# Designing a minibinder against a Bacillota DUF1273 domain-containing protein

Target sequence: MLKLNNACCVLDYSFRKYDSFDAQEIGKIKTNFKGELEKLLKRENSVKFISGMNVGFEMFAAKIVLELKEQYKNIVFECALPDELQAVGWSEGDRESYYNILGKCDIENFISKKSYIDNMKKRNKYMLSSSKNVFIFTDIPNFLHNKADNMNSKDYIMIDTSL

Starting binder, 75 residues: MLILKLESDNPEEVLFDLVASLQEAFAKEEELLVETRTGKIIRAYVIPDKVPPSVDGKKQIVPIGDNLGLVLEAN

Co-folded model of the target and the binder:
């Protein structure tokens, strides 16, 4: 069982929709996120990365984690899913990406076996309670600008999407 | 219109519930009503055009990202 203080997760709080970014913008965001995650990977014996696998930056981050697993052997990749119905109603491309990533993760964790209205919230609480490091993709200015450790000793790592 | 009742005294849960609700409201082009634990009502929504910060008694506008503004109105 991994210690909770080695886990990290990703939250997508970008108001600008993922599919509105062009390739150059996505490349800048990727470079920033990858650099911040590599800092963690180089200082920790092992890192469990948890993605909630929503369309947008949560799956974007998951794809980058899968790339990094080719270079770093100290990554455990968990997909924390609200239930089995998360991707119902998504586009064909988004569903294809979702199941492709799930097929490559180390841990597929369903928070609930049944679809309840609050499963997304329960999943997010699990991710936050399990994680010492939280990557936040956001375009909100000065989001958590004050020290992150006054929020239960977590490190919040901002990935700017306001390009 | 979306409604968020703040029931937790954990600041982390409150912040992330609020931001998730605002994100959902913006994606649906709806307003968010936030009921605080003391029963105060705050009307929150995002407008698509860039605006400077302002305070107008009960109304505050905060820029977010390039072409967006967050409007907060106390009731």
């Amino acid at each position: 069982m991994l210690k909770l203080n080695n886990a990290c997760c990703v939250l997508d709080y970008s108001f600008r929709k993922y599919d509105s970014f062009d390739a150059q913008e996505i490349g800048k965001i990727k470079t920033n996120f990858k650099g911040e995650l590599e800092k963690l990977l180089k200082r920790e014996n092992s890192v469990k990365f948890i993605s909630g696998m929503n369309v947008g930056f949560e799956m974007f981050a998951a794809k980058i984690v899968l790339e990094l697993k080719e270079q770093y052997k100290n990554i455990v990749f968990e997909c924390a899913l609200p239930d089995e119905l998360q991707a119902v109603g998504w586009s064909e491309g988004d569903r294809e990406s979702y199941y492709n990533i799930l097929g490559k993760c180390d841990i597929e964790n369903f928070i609930s076996k049944k679809s309840y209205i609050d499963n997304m919230k329960k999943r997010n609480k699990y991710m936050l309670s399990s994680s010492k490091n939280v990557f936040i993709f956001t375009d909100i200015p000065n989001f958590l600008h004050n020290k992150a450790d006054n929020m239960n000793s977590k490190d919040y790592i901002m990935i700017d999407t306001s390009l | 219109m979306l409604i968020l009742k703040l029931e937790s005294d954990n600041p982390e849960e409150v912040l992330f519930d609020l931001v998730a609700s605002l994100q959902e409201a913006f994606a649906k082009e709806e307003e968010l009503l936030v009921e605080t634990r003391t029963g105060k009502i705050i009307r929150a929504y995002v407008i698509p055009d860039k605006v400077p910060p302002s305070v107008d008694g009960k109304k505050q506008i905060v820029p977010i990202g390039d072409n967006l503004g967050l409007v907060l109105e106390a009731n």

The site on the target, a DUF1273 domain-containing protein from Bacillota, combined a hydrophobic patch with a polar rim. The patch included target Leu11, Tyr13, Phe15, Leu128, Ile136, Phe143, Leu144, Met151 and Tyr156, and the rim included Lys121, Asn124, Lys125, Asp139 and Lys154. The starting binder laid its first helix across this surface, with further contacts from its third and fifth strands. Every structure and every reported effect came from computational prediction rather than measurement.

## Round 1

Changing binder valine 19 to isoleucine and glutamate 29 to lysine was predicted to be tolerated, with essentially no change in binding. In the first helix, the slightly larger Ile19 rested against target Tyr13 and Phe143, just as valine had. Loop position 29 made no lasting contact with either charge. Elsewhere, binder Gln23 reached target Phe15 and binder Ile64 reached target Ile140, while binder Phe16 lost a backbone hydrogen bond to target Tyr13. The starting design was kept.

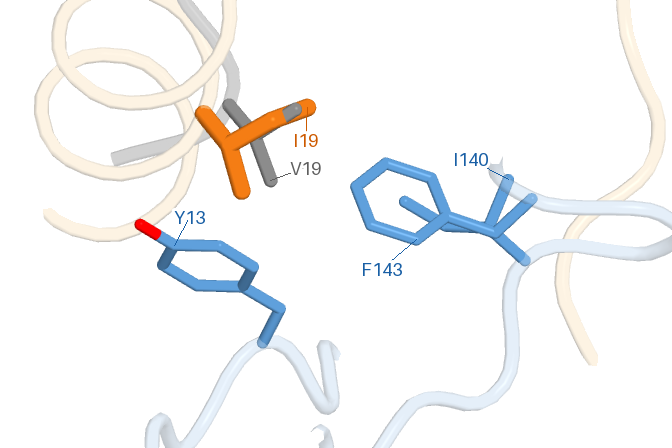
Binder valine 19 to isoleucine, with the old side chain in gray, the new one in orange, and target Tyr13, Ile140 and Phe143 in blue. Dashes in these pictures mark polar contacts in a single prediction; the text follows the consensus of the predictions, so the two can differ.

## Round 2

A binder with glutamate 12 to isoleucine, aspartate 17 to tyrosine and isoleucine 64 to methionine was predicted to bind more weakly. It could not be placed reliably on the target. In the first helix, Glu12 had hydrogen-bonded to target Tyr156, and Asp17 had formed a salt bridge with target Lys121. Ile64, in the fifth strand, had lain against target Phe15 and Pro141. Removing two acids from a lysine-rich rim was a plausible cause, and the mutations were dropped.

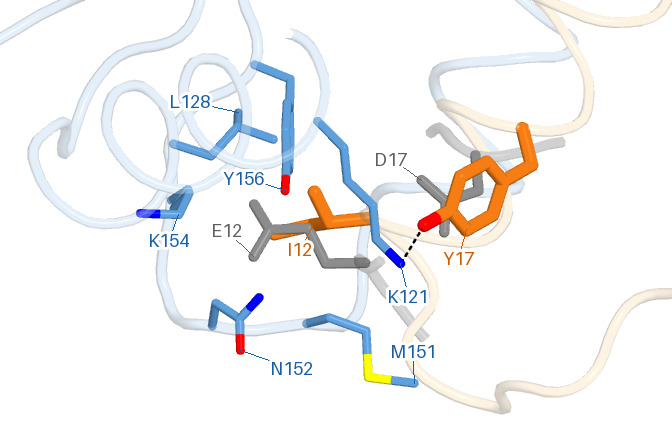
Binder glutamate 12 to isoleucine and aspartate 17 to tyrosine, with target Lys121, Leu128, Met151, Lys154 and Tyr156.

## Round 3

Leucine 6 to valine, alanine 20 to glutamate and glutamate 29 to lysine together gave a binder predicted to bind much more tightly. In the first helix, Ala20 had only grazed target Tyr13. The longer Glu20 lay against that ring and hydrogen-bonded to both target Tyr13 and Asn124, whose side chains can donate to a carboxylate. Binder Phe16 lost its backbone hydrogen bond to target Tyr13.

Loop positions 6 and 29 had no persistent contacts before or after, which made Glu20 the likeliest source of the gain, although it was not tested alone. This became the best design so far, and all three mutations were carried forward.

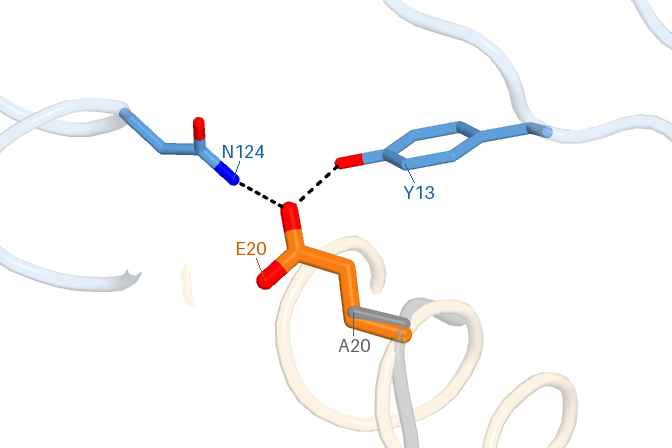
Binder alanine 20 to glutamate, with target Tyr13 and Asn124.

## Round 4

The combination of glutamate 20 to asparagine, phenylalanine 26 to tyrosine and aspartate 66 to glutamine scored below the best design so far. Shorter and uncharged, binder Asn20 only brushed target Tyr13 and Asn124, and the hydrogen bonds were gone. Tyr26, further along the helix, kept phenylalanine's contact with target Phe15. Loop position 66 traded a faint touch on target Arg16 for packing against target Leu163. The lost bonds offered the simplest explanation, and Glu20 stayed.

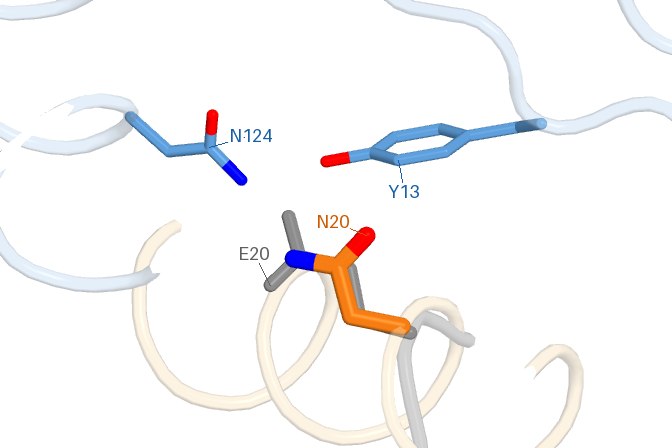
Binder glutamate 20 to asparagine, with target Tyr13 and Asn124.

## Round 5

Mutating phenylalanine 16 to methionine and isoleucine 64 to arginine was predicted to be very damaging. From the first helix, binder Phe16 had nestled among target Leu11, Tyr13, Leu128, Phe143, Leu144 and Tyr156. Met16 made only glancing contacts, suggesting that a flexible chain could not fill the space of a broad ring. Charged Arg64 gave up isoleucine's contact with target Phe15.

Binder Glu12 also lost its bond to target Tyr156, and binder Leu15 left target Leu144. A new contact between binder Leu68 and target Asp139 did not rescue the variant, which was discarded.

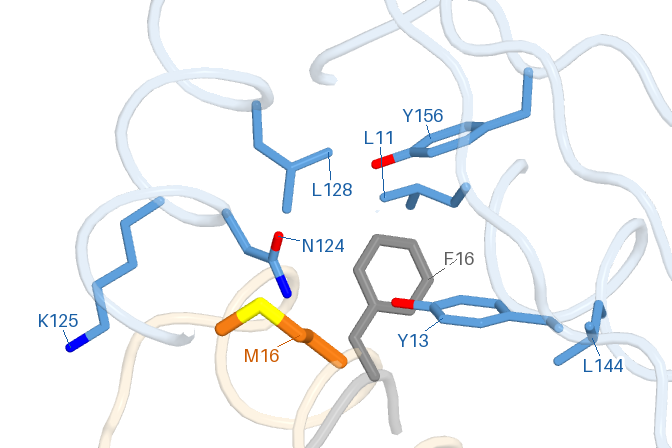
Binder phenylalanine 16 to methionine, with target Leu11, Tyr13, Leu128, Leu144 and Tyr156.

## Round 6

With glutamate 13 to valine, glutamate 20 to histidine and glycine 65 to lysine, the binder was expected to be far weaker. No dependable binding arrangement emerged. Helix residue Glu13 had formed a salt bridge with target Lys125, which valine cannot do, and Glu20 had bonded to target Tyr13 and Asn124. Gly65, in the fifth strand, had made a backbone hydrogen bond with target Asp139, a close approach that a long side chain might have obstructed. None of the mutations was kept.

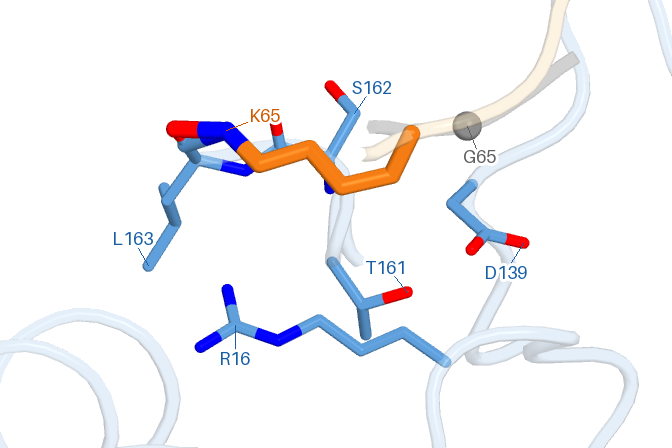
Binder glycine 65 to lysine, with target Arg16, Asp139, Ser162 and Leu163.

## Round 7

Glutamate 12 to glutamine, phenylalanine 16 to methionine and phenylalanine 26 to proline were jointly predicted to be very harmful. The model left the binder's position uncertain. Glu12 had lain against target Met151 and bonded to target Asn152 and Tyr156, and glutamine kept its shape but removed its charge. The rings of Phe16 and Phe26 were lost too, the latter from beside target Phe15. Proline, which lacks a backbone NH, may also have distorted the helix. The set was dropped.

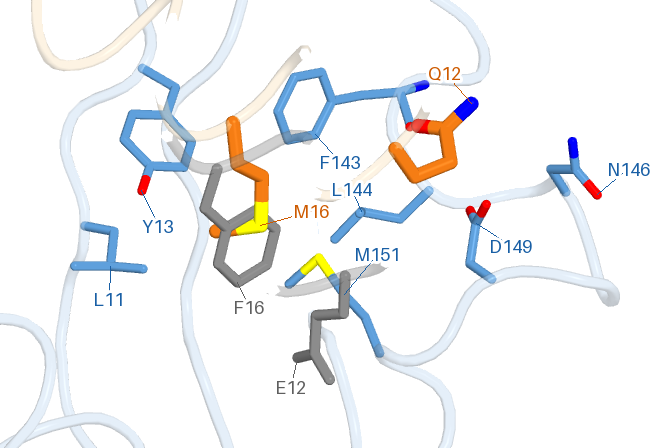
Binder phenylalanine 16 to methionine and glutamate 12 to glutamine, with target Leu11, Tyr13, Phe143, Leu144 and Met151.

## Round 8

Pairing phenylalanine 16 to methionine with valine 46 to glutamate produced a binder predicted to bind far more weakly. It had no trustworthy placement. Val46, in the third strand, had only skimmed target Phe15, but a charge there could have disturbed that nonpolar edge or the binder's own fold. The recurrence of Met16 in poorly scoring variants suggested that the ring mattered, and neither mutation was retained.

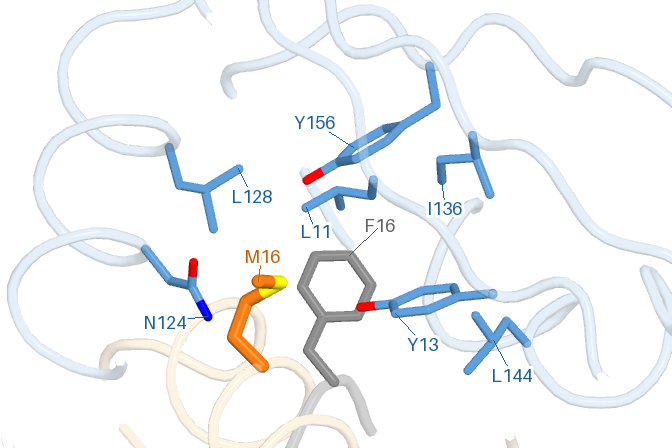
Binder phenylalanine 16 to methionine, with target Leu11, Tyr13, Leu128, Ile136 and Tyr156.

## Round 9

Valine 19 to isoleucine with glutamate 20 to glutamine was expected to give a weaker binder. Gln20 kept the hydrogen bond to target Asn124 but lost both the bond and the packing with target Tyr13, so matching glutamate's length was apparently not enough. Ile19 touched only target Tyr13, whereas valine had also reached target Ile140 and Phe143. Binder Glu13 gained packing against target Lys125. The round 3 design remained the best so far.

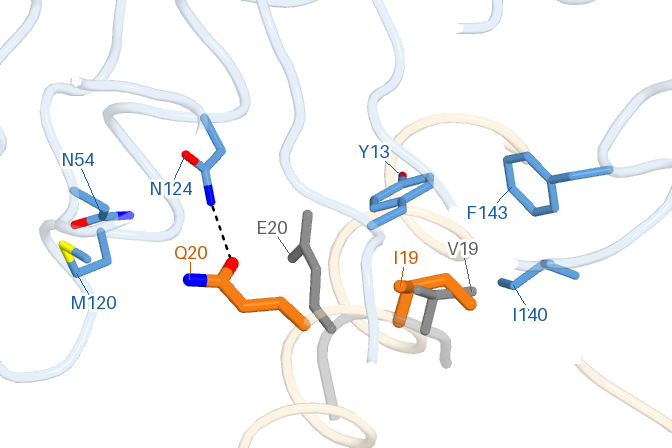
Binder valine 19 to isoleucine and glutamate 20 to glutamine, with target Tyr13, Asn124, Ile140 and Phe143.

## Round 10

A variant carrying glutamate 12 to leucine and glutamate 20 to tyrosine scored far below the best design so far. Its position on the target was unresolved. Leucine could not reproduce the hydrogen bonds from binder Glu12 to target Asn152 and Tyr156, and tyrosine put a bulky neutral ring where a carboxylate had met target Tyr13 and Asn124. Added hydrophobic surface seemed a poor substitute for these polar contacts, and both glutamates stayed.

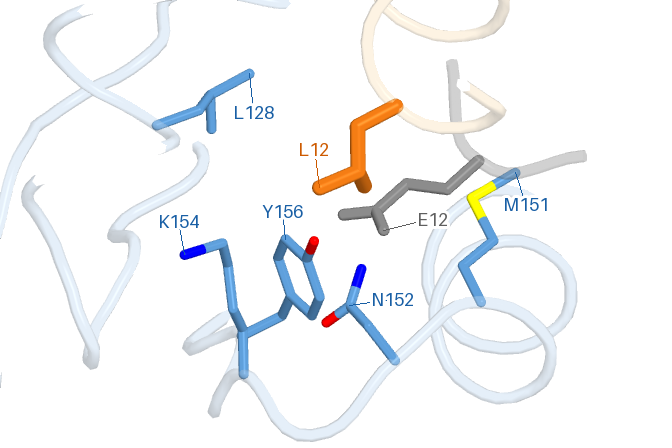
Binder glutamate 12 to leucine, with target Leu128, Met151, Asn152, Lys154 and Tyr156.

## Round 11

Changing phenylalanine 16 to isoleucine and leucine 22 to isoleucine was predicted to be severely damaging. No convincing complex formed in the model. Ile16 was hydrophobic but probably too short to span the pocket between target Tyr13 and Tyr156. Binder Leu22 had leaned on target Phe15, and isoleucine's branch near the backbone could have altered that fit and suited the helix less well. The pair was discarded.

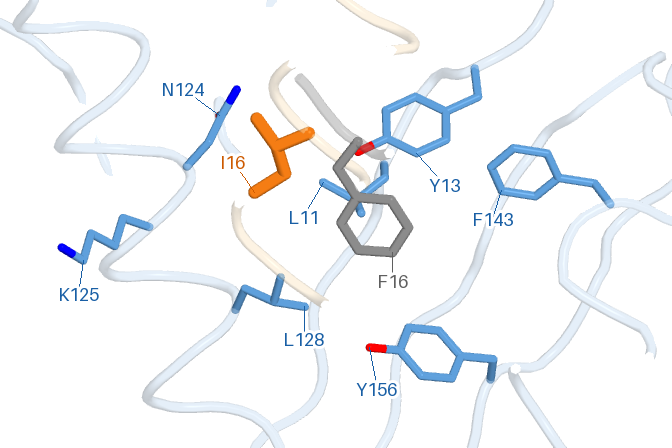
Binder phenylalanine 16 to isoleucine, with target Leu11, Tyr13, Leu128, Phe143 and Tyr156.

## Round 12

The binder was predicted to bind much more weakly after glutamate 20 to histidine and glutamine 23 to tryptophan. His20 lay against target Tyr13 and Lys121 and bonded to target Asn124, but it lacked the hydrogen bond to target Tyr13. In the first helix, Gln23 had bonded to the backbone of target Asp12 and Ser14 while touching target Tyr13 and Phe15. Trp23 kept only the target Asp12 and Tyr13 contacts, perhaps because its indole can donate a hydrogen bond but lacks an amide's accepting oxygen. Neither mutation was carried forward.

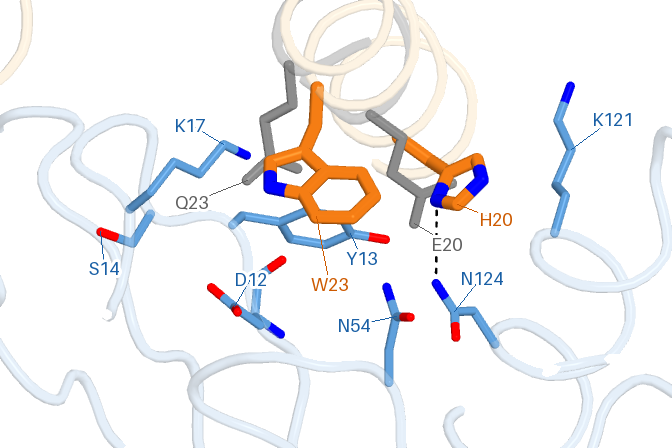
Binder glutamine 23 to tryptophan and glutamate 20 to histidine, with target Asp12, Tyr13, Ser14, Lys121 and Asn124.

## Round 13

Aspartate 17 to arginine together with glutamine 23 to lysine was predicted to be highly harmful. The binder found no reliable placement. Arg17 put a positive charge where aspartate had paired with target Lys121, probably turning attraction into repulsion. Lys23, which can only donate hydrogen bonds, was also an unlikely stand-in for glutamine against the backbone of target Asp12 and Ser14. Both were dropped.

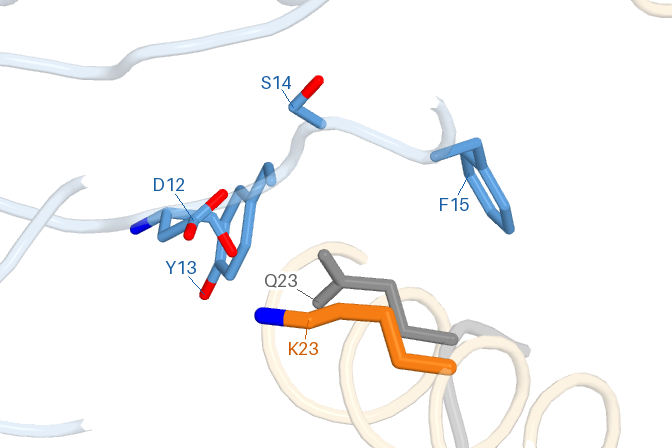
Binder glutamine 23 to lysine, laid onto the earlier design's pose, with target Asp12, Tyr13, Ser14 and Phe15.

## Round 14

Phenylalanine 16 to proline and phenylalanine 26 to isoleucine left what was expected to be a much weaker binder. Its binding mode could not be established. Proline removed the ring that had filled the target's hydrophobic pocket and probably disrupted the middle of the binding helix. Ile26 offered target Phe15 a smaller, nonaromatic partner. Both phenylalanines were retained.

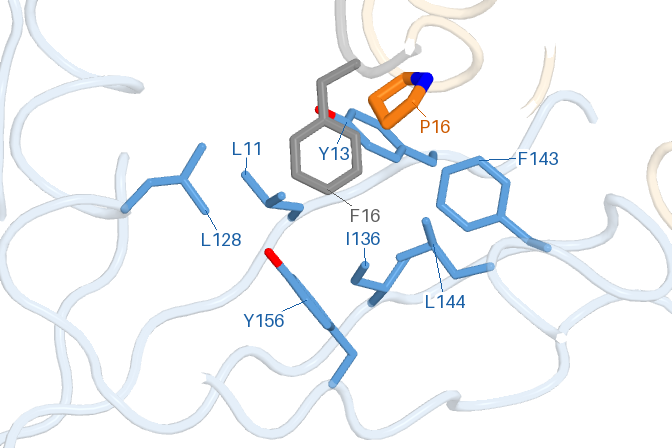
Binder phenylalanine 16 to proline, laid onto the earlier design's pose, with target Leu11, Tyr13, Leu128, Phe143 and Tyr156.

## Round 15

With glutamate 12 to aspartate and valine 46 to serine, the binder scored far below the best design so far. Asp12 kept the charge and the hydrogen bond to target Tyr156 but no longer reached target Met151 or Asn152, suggesting that length mattered here as well. Ser46 lost valine's light touch on target Phe15. These modest losses did not fully explain so large a drop, and the variant was set aside.

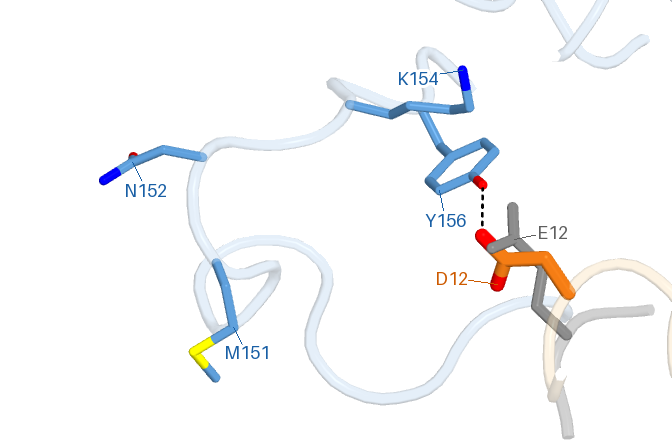
Binder glutamate 12 to aspartate, with target Met151, Asn152, Lys154 and Tyr156.

## Round 16

Mutating aspartate 66 to glutamate and leucine 68 to valine was predicted to be strongly damaging. The model could not settle on a placement. Yet binder Asp66 had only brushed target Arg16, and Leu68, in the sixth strand, had made no lasting contact. The contacts did not account for the result, and neither mutation was kept.

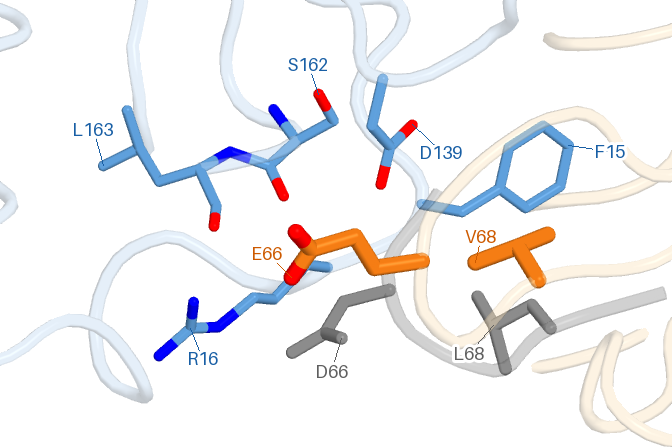
Binder leucine 68 to valine and aspartate 66 to glutamate, laid onto the earlier design's pose, with target Phe15, Arg16 and Asp139.

## Round 17

A binder bearing glutamate 12 to lysine, glutamate 20 to isoleucine and glycine 65 to histidine was predicted to bind far more weakly. Its pose was uncertain. Lys12 brought a positive charge near target Lys154, and Ile20 had no side-chain group able to bond to target Tyr13 or Asn124. His65 might have crowded the backbone contact with target Asp139. Any of these could have contributed, and all were discarded.

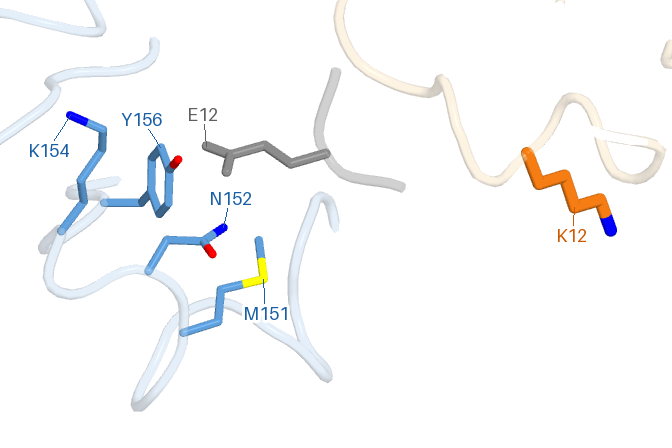
Binder glutamate 12 to lysine, laid onto the earlier design's pose, with target Met151, Asn152, Lys154 and Tyr156.

## Round 18

Valine 19 to isoleucine combined with leucine 68 to phenylalanine was predicted to be advantageous. Ile19 kept valine's contacts with target Tyr13, Ile140 and Phe143, while Phe68 reached target Phe15 and Arg16, where leucine had made no lasting contact. Binder Glu12 lost its packing against target Met151. Extra nonpolar surface at either position could have helped, although Ile19 had brought no evident gain alongside other mutations in rounds 1 and 9. Both mutations entered the new best design so far.

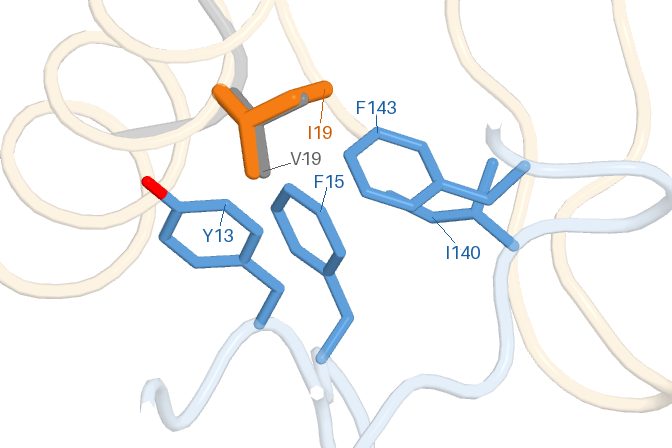
Binder valine 19 to isoleucine, with target Tyr13, Phe15, Ile140 and Phe143.

## Round 19

Proline 48 to aspartate with phenylalanine 68 to leucine gave what was expected to be a stronger binder. Loop position 48 had no persistent contact before or after. The restored Leu68 now touched target Phe15, though not target Arg16, so an aromatic ring there appeared unnecessary.

Binder Glu12 gained packing against target Leu128 and Met151 and a salt bridge with target Lys154, while giving up its bond to target Asn152. Binder Leu15 and Phe16 both lost contact with target Phe143. A small shift of the helix may have helped, but the contacts did not reveal which mutation was responsible. Both were kept.

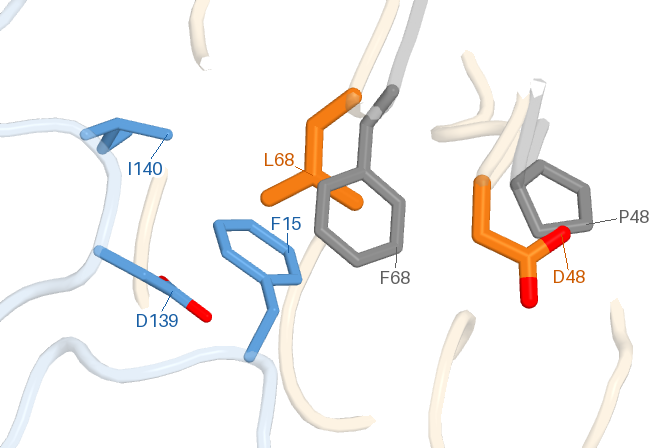
Binder phenylalanine 68 to leucine and proline 48 to aspartate, with the old binder laid onto the new pose, beside target Phe15, Asp139 and Ile140.

## The final design

The round 19 design was the best overall: MLILKVESDNPEEVLFDLIESLQEAFAKKEELLVETRTGKIIRAYVIDDKVPPSVDGKKQIVPIGDNLGLVLEAN

It differed from the start by leucine 6 to valine, valine 19 to isoleucine, alanine 20 to glutamate, glutamate 29 to lysine and proline 48 to aspartate. It was predicted to bind much more tightly than the starting binder, with a confidently modelled interface.

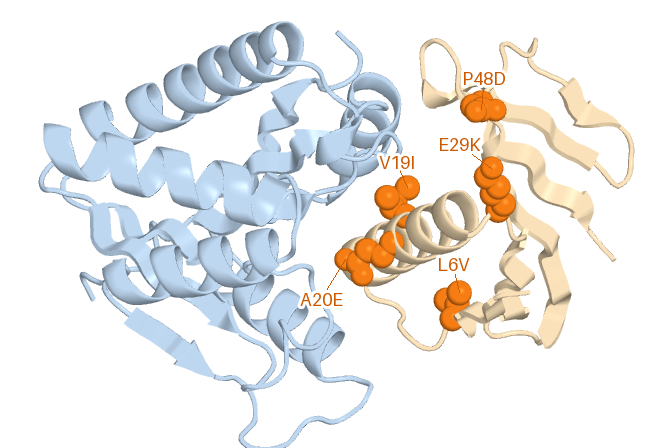
The final complex, with the target in pale blue, the binder in pale orange and the side chains that differ from the start as orange spheres.

## What this target wants from a binder

The predictions favored a helix with a hydrophobic center. Binder Phe16 supplied an aromatic ring to the pocket of target Leu11, Tyr13, Leu128, Ile136 and Tyr156, flanked by the aliphatic binder Leu15 and Ile19. Binder Leu22, Phe26, Val46 and Leu68 gathered around target Phe15, and binder Ile64 covered target Ile140 and Phe143.

Around that center, the predictions favored acids. Binder Glu12 met target Lys154 and Tyr156, binder Glu13 paired with target Lys125, and binder Asp17 paired with target Lys121. Binder Glu20 hydrogen-bonded to both target Tyr13 and Asn124, which no other residue tried there was seen to do. Binder Gln23 offered an amide to the backbone of target Asp12 and Ser14.

The predictions disfavored variants that removed the ring at binder position 16, shortened, neutralized or reversed those acids, or replaced Gln23. The same held for proline in the helix, polar residues at binder positions 46 or 64, and large side chains in place of Gly65. Because mutations always came in groups, these preferences were inferences, best supported at binder positions 12, 16 and 20, where varied replacements repeatedly scored below the residues finally kept.